# Substitutions in a nanobody directed at a Clostridium RelE-family toxin

The target was the RelE-family toxin component of a Clostridium toxin-antitoxin system.

Target sequence: MDIGYSDKKVQKICENKKEAIKKLGQDVALKMFQRLQWIAKAPNLDFFNTSYKFLRLHKLSGNYDGMYALDINKQYRLIFYPCNEEGEPDTESDFKSISIVTIQEVSKHYE

Starting nanobody, numbered sequentially along the chain: QVQLQESGGGLVQPGGSLRLSCAASGTGSSIEIMGWYRQAPGKERELVASIFSDGITYYAESVEGRFTISRDNVKNTLYLQMNSLKPEDTAMYYCRDMMSGSWGQGTQVTVSS

Predicted complex (target, then binder):
Amino acid sequence: MDIGYSDKKVQKICENKKEAIKKLGQDVALKMFQRLQWIAKAPNLDFFNTSYKFLRLHKLSGNYDGMYALDINKQYRLIFYPCNEEGEPDTESDFKSISIVTIQEVSKHYE
Amino acid sequence: QVQLQESGGGLVQPGGSLRLSCAASGTGSSIEIMGWYRQAPGKERELVASIFSDGITYYAESVEGRFTISRDNVKNTLYLQMNSLKPEDTAMYYCRDMMSGSWGQGTQVTVSS
């Protein structure tokens, strides 16, 4: 899948090992890069509902309405928009047709 | 359609090792991602390990550090090296083409004294 970023700050965290470790710590940073690697290799978003279910792909609500999450660990989540082929947010299409995601945030899950 | 044939299962003592193989045939195209699943009696089939054609891997937490997935892209064969086997690893092990969803018939692994 193609990976975009909502802003330069999140892009720097997701693409720079030193910045990721500084912001997230080593364990979370390494797991985040592993998830990004899997997303990049996956054919479409449905892969995470059929093959990599352990990442608990799920829809968010409230301030994150229209966004989805994948687990990094028990505490952190990778939050993103599904996008259409034009790169625009798309919350209506079947996941099999979603091959682009925009990373919004890497954030701690609050219980 | 891809045909998958597992082999290498058997009976082994706790702490022992086994190597599973899965031969893929019946396709003109490379398989992008393959995986090993297992199903213990009374449990759901679970993903144990997977590997992409370029060598990117995943391991379930329960087997990480003990199991090693690998593939031979020339032979179109998937492997699972299982070390430090425990009774809870007892299951039917299935090879899967994770792009097409095709399954092998499975090979039994039994870890018992």

No measurements entered this work; every structure and effect was predicted.

## The CDR contacts

Round 1 combined F52Y, I56S and Y58W in the binder's CDR2. F52 had rested against target K41, I56 against target Q37 and K41, and Y58 against target W38, Y52 and F54. Predicted affinity was severely compromised. The variant could not be placed reliably on the target, and no single substitution could be blamed.

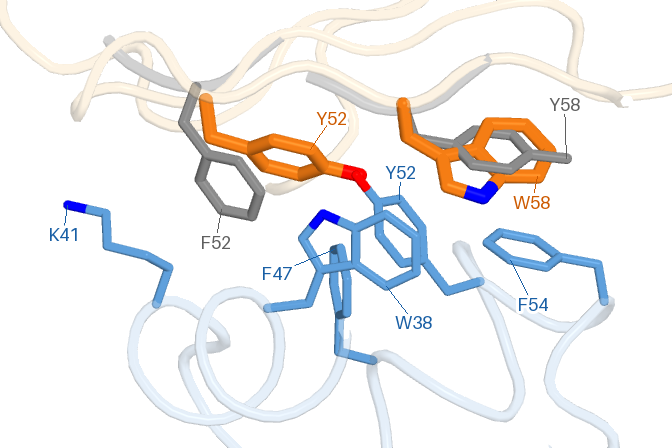
F52Y and Y58W overlaid on the earlier pose near target W38, K41 and Y52, with old side chains gray, new ones orange and target residues blue. Dashes in these pictures mark polar contacts in a single prediction; only those that persist from model to model count as bonds in the text.

Round 2 made M99I in CDR3, where methionine had touched target P43. Against the running best, the variant roughly tied on predicted affinity and was not kept. Isoleucine also met P43, suggesting that either hydrophobic side chain could cover the proline ring.

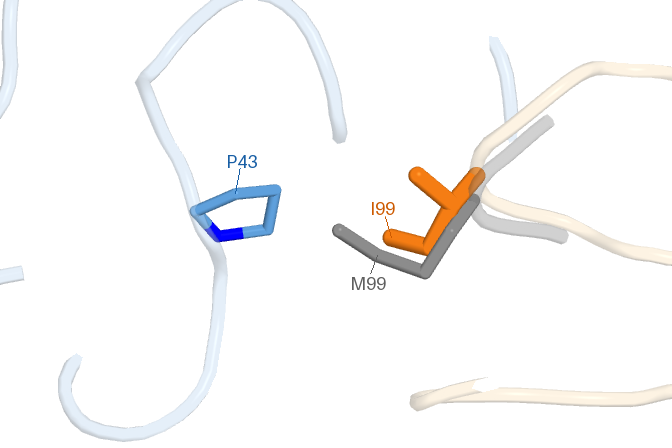
M99I beside target P43.

Round 3 joined I33V in CDR1 with I56L and Y58A in CDR2. I33 had contacted target F47 and Y52, I56 target Q37 and K41, and Y58 target W38, Y52 and F54. With these substitutions, the binder was expected to bind more avidly, and it became the running best.

L56 additionally reached target W38, while V33 lost target Y52 and A58 lost target F54. Elsewhere, binder S50 gained packing against target Y52, and framework Y37 formed a hydrogen bond to the backbone of target S51. Smaller side chains may have let the surfaces settle closer, although no substitution was tested separately.

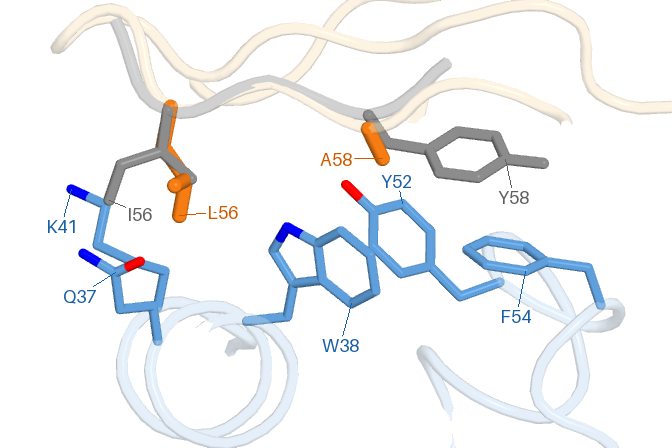
I56L and Y58A with target Q37, W38, K41, Y52 and F54.

## CDR2 and the target helix bearing K41

Round 4 introduced S50W, D54Y and L56F. Binder S50 had hydrogen-bonded to target Y52, D54 had formed a salt bridge with target K41, and L56 had lain across target Q37, W38 and K41. Upon these substitutions, the complex was predicted to form far less readily. No dependable binding arrangement emerged; crowding by the new rings and loss of the negative charge were both plausible causes.

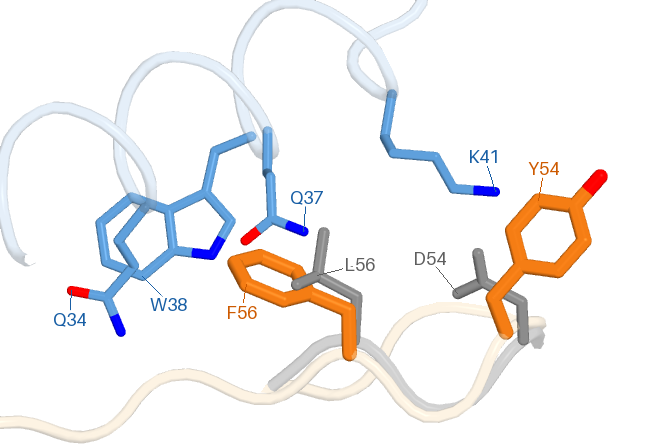
D54Y and L56F overlaid on the earlier pose near target Q34, Q37, W38 and K41.

Round 5 made D54E, lengthening an acidic partner of target K41 by one methylene group. Modelled affinity declined. E54 kept the salt bridge and packed against the lysine, but E32 in the binder's CDR1 lost its own bridge to it. The longer side chain may have disturbed the geometry that let the acids share K41.

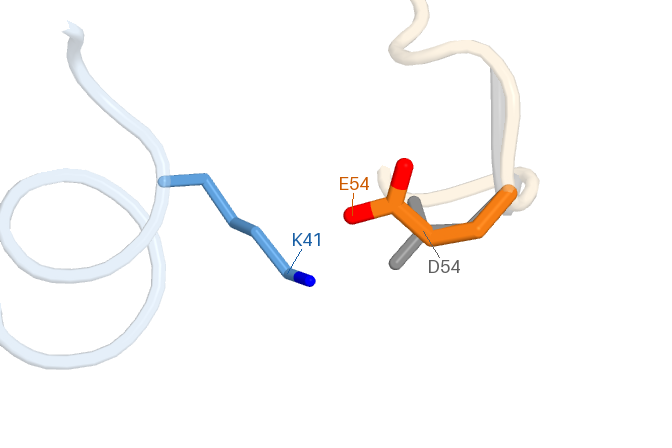
D54E beside target K41.

Round 6 tested F52L, replacing a binder ring that lay against target K41 and F47 in the running best. The variant lost heavily on predicted affinity. Its position on the target was uncertain. Since leucine is also hydrophobic, the site probably needed the reach or flat face of an aromatic ring.

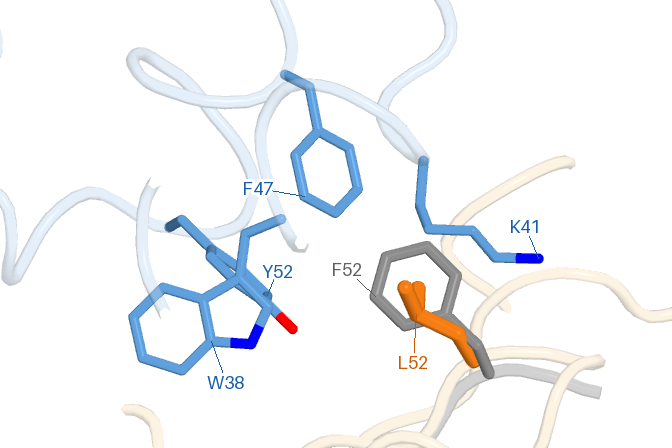
F52L overlaid on the earlier pose among target W38, K41, F47 and Y52.

Round 7 made L56N, where leucine had covered target Q37, W38 and K41. With L56N, the binder was expected to bind far less avidly. Asparagine only grazed Q37 and W38. New packing by binder F52 against target W38 and Y52, and by binder D54 against target K41, did not compensate. A polar amide presumably suited the indole and neighbouring side-chain carbons poorly.

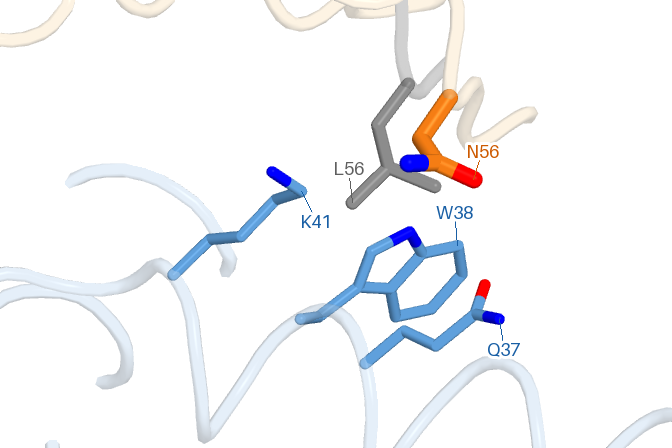
L56N with target Q37, W38 and K41.

Round 8 combined D54Y, L56A and T57S. Binder D54 had paired with target K41, L56 had covered target Q37, W38 and K41, and the T57 backbone had hydrogen-bonded to target W38. Upon these changes, the modelled complex formed much less readily, so the round 3 design remained the running best. No trustworthy contacts could be read, but removing charge and hydrophobic bulk together was a likely cause.

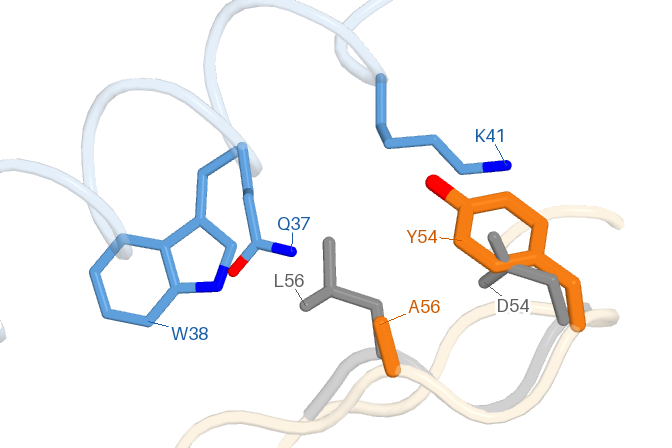
D54Y and L56A overlaid on the earlier pose near target Q37, W38 and K41.

## CDR3 and CDR2 around target Y52

Round 9 made M98L in CDR3. Methionine had packed against target S51 and Y52, with a backbone hydrogen bond to S51. Predicted affinity improved, and the substitution was carried forward. Leucine preserved those interactions and added target F47, perhaps because its branched end filled the space beside that ring better.

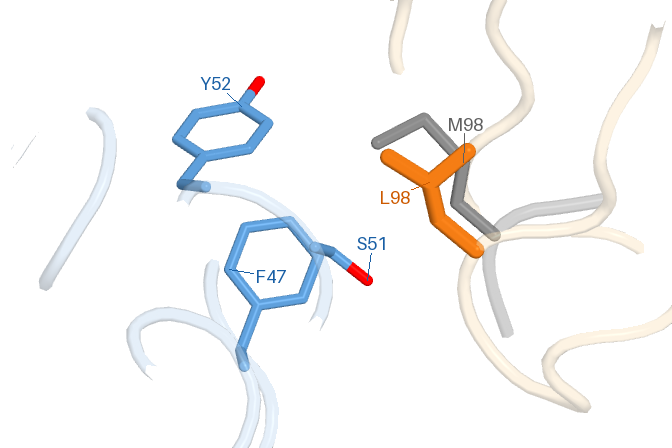
M98L with target F47, S51 and Y52.

Round 10 introduced A58P in CDR2, where alanine had touched target W38 and Y52. Against the running best, the variant lost by a wide margin on computed affinity. It had no well-defined placement. Proline restricts the backbone and lacks an amide hydrogen, so it may have distorted the segment through which neighbouring T57 bonded to target W38.

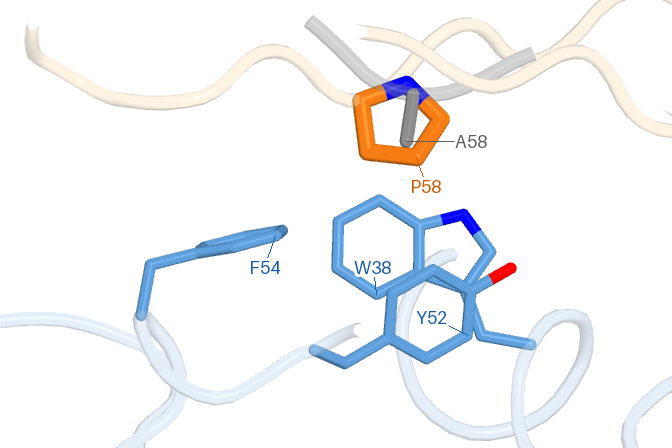
A58P with target W38, Y52 and F54.

Round 11 brought together S50V, F52L, L98Y and M99L. Binder S50 had hydrogen-bonded to target Y52, and F52 had met target K41 and F47. L98 had contacted target F47, S51 and Y52, and M99 target P43. With this set, the binder was predicted to bind much less avidly. The interface could not be modelled with confidence. F52L, damaging alone in round 6, might have sufficed, leaving the other substitutions unjudged.

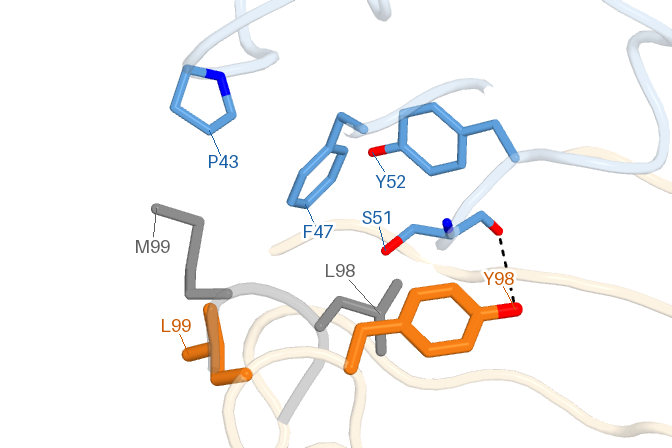
L98Y and M99L with target P43, F47, S51 and Y52.

Round 12 comprised S50Y, T57V, R96L and L98M. Hydrogen bonds had linked binder S50 to target Y52, the T57 backbone to target W38, and R96 to the backbone of target T50; L98 had lain against target F47, S51 and Y52. Upon these substitutions, the complex was expected to form far less readily. No reliable geometry resulted. Besides reversing round 9, the set removed arginine's hydrogen-bonding group and may have crowded target Y52.

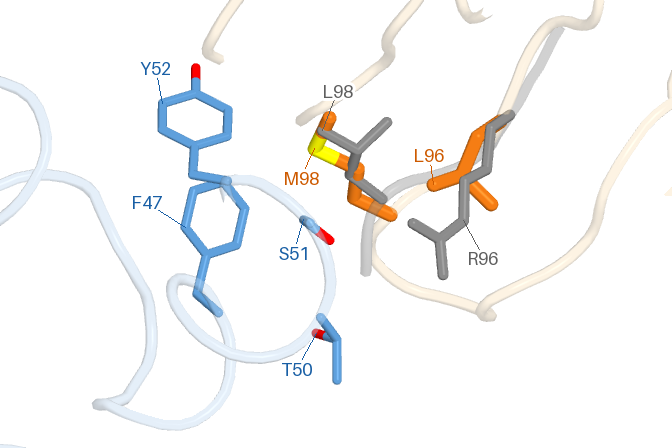
L98M and R96L overlaid on the earlier pose near target F47, T50, S51 and Y52.

## Binder position 52 and its surroundings

Round 13 made F52Q, exchanging the ring against target K41 and F47 for a flexible amide. Predicted affinity fell sharply. The variant found no convincing placement, consistent with a need for a broad aromatic surface there.

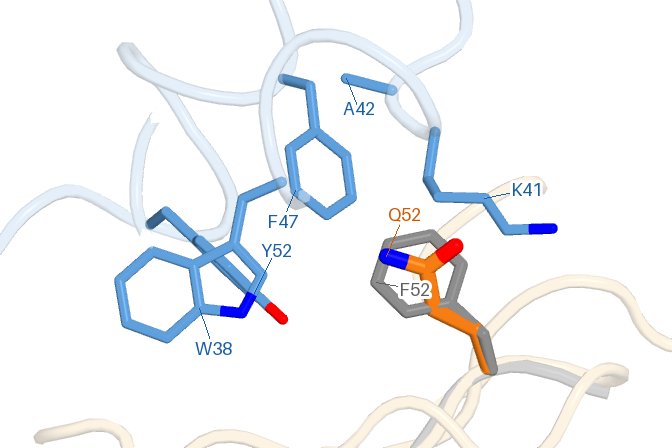
F52Q overlaid on the earlier pose among target W38, K41, A42, F47 and Y52.

Round 14 combined V33M, F52A, L56Y and A58L. Binder V33 had touched target F47, and F52 target K41 and F47. L56 had covered target Q37, W38 and K41, and A58 target W38 and Y52. The variant fell far behind the running best on modelled affinity. Its contacts were indeterminate. Losing the ring at position 52 was a likely contributor, although the enlarged side chains could also have clashed.

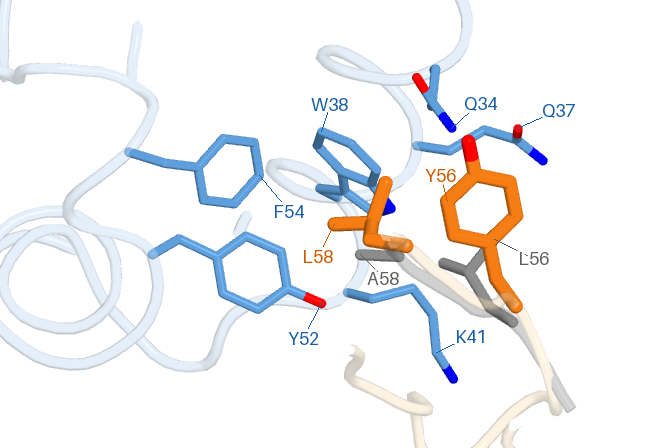
L56Y and A58L overlaid on the earlier pose near target Q37, W38, K41 and Y52.

Round 15 introduced G28S, F52W, S53T and M99I. Binder F52 had rested against target K41 and F47, and M99 against target P43, whereas G28 in CDR1 and S53 in CDR2 had made no persistent contact. With these substitutions, the binder was expected to bind more avidly, and all were carried forward.

W52 retained the packing and added a hydrogen bond to target Y52, which an indole NH can donate and a phenyl ring cannot. I99 still met target P43, while S28 and T53 formed no lasting contacts. F52W was therefore a plausible source of the gain, but it was not isolated, and effects on loop shape remained possible.

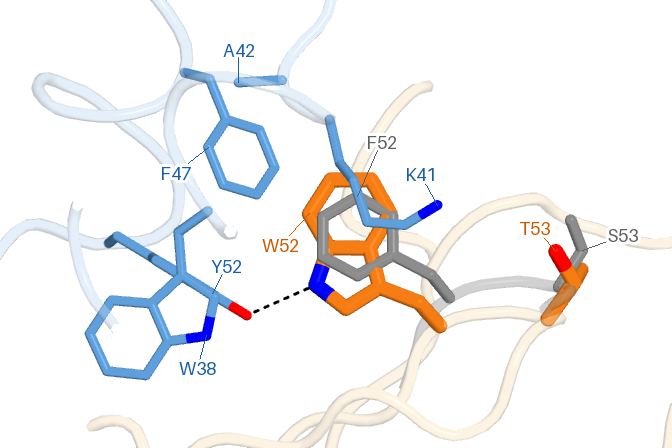
F52W and S53T with target W38, K41, A42, F47 and Y52.

Round 16 joined E32Q, W52I and L56F. Binder E32 had formed a salt bridge with target K41, W52 had engaged target K41, F47 and Y52, and L56 had covered target Q37, W38 and K41. Upon these changes, the modelled complex formed far less readily, and the variant was set aside. No credible arrangement was obtained. As in other rounds, removing the ring at position 52 accompanied a large loss, though the missing charge or bulkier residue 56 may have contributed.

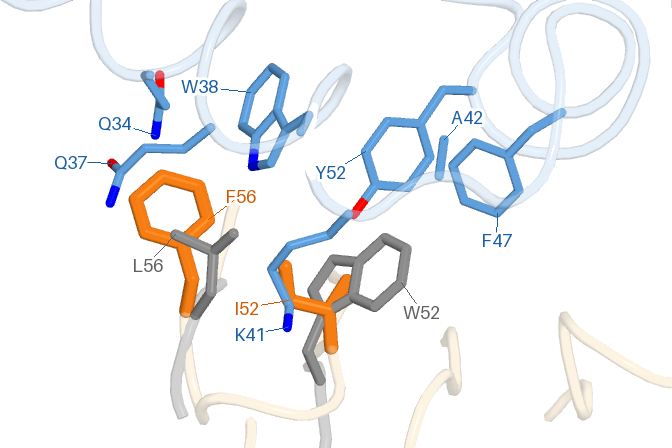
W52I and L56F overlaid on the earlier pose near target Q37, W38, K41, F47 and Y52.

## The assembled interface

The best design overall came from round 15 and carried G28S, I33V, F52W, S53T, I56L, Y58A, M98L and M99I. It was predicted to bind far better than the starting nanobody, through a confidently modelled interface.

Final sequence: QVQLQESGGGLVQPGGSLRLSCAASGTSSSIEVMGWYRQAPGKERELVASIWTDGLTAYAESVEGRFTISRDNVKNTLYLQMNSLKPEDTAMYYCRDLISGSWGQGTQVTVSS

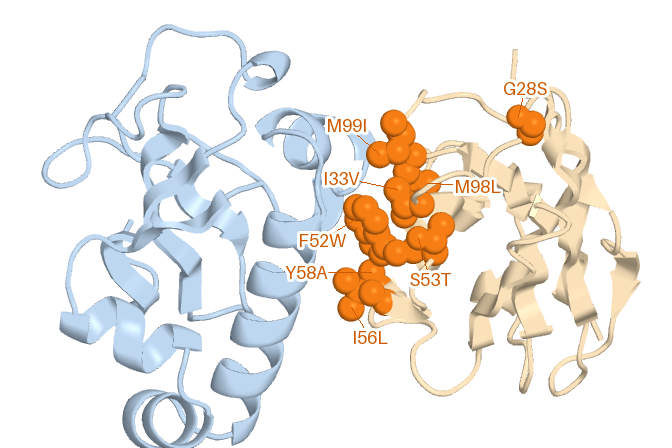
The whole final complex, with the target pale blue, the binder pale orange and side chains differing from the start shown as orange spheres.

The predictions favored a binder that surrounded target K41 and covered the nearby aromatics W38, F47 and Y52. On the binder, this meant an aromatic residue at 52, tryptophan in the best design, with leucines at 56 and 98 and the acids E32 and D54 paired with the lysine. Small residues at 33, 50 and 58 accompanied this fit, while 99 accepted methionine or isoleucine. Binder Y37, R96 and the T57 backbone supplied hydrogen bonds, framework L47 covered target Y52 and F54, and framework E61 formed a salt bridge with target K31, although none was tested alone.

The predictions disfavored leucine or glutamine at binder position 52, asparagine at 56, proline at 58 and, less severely, glutamate at 54. Aromatic residues at 50, 54 and 56 also appeared best avoided, with less certainty because they were tried only in combinations.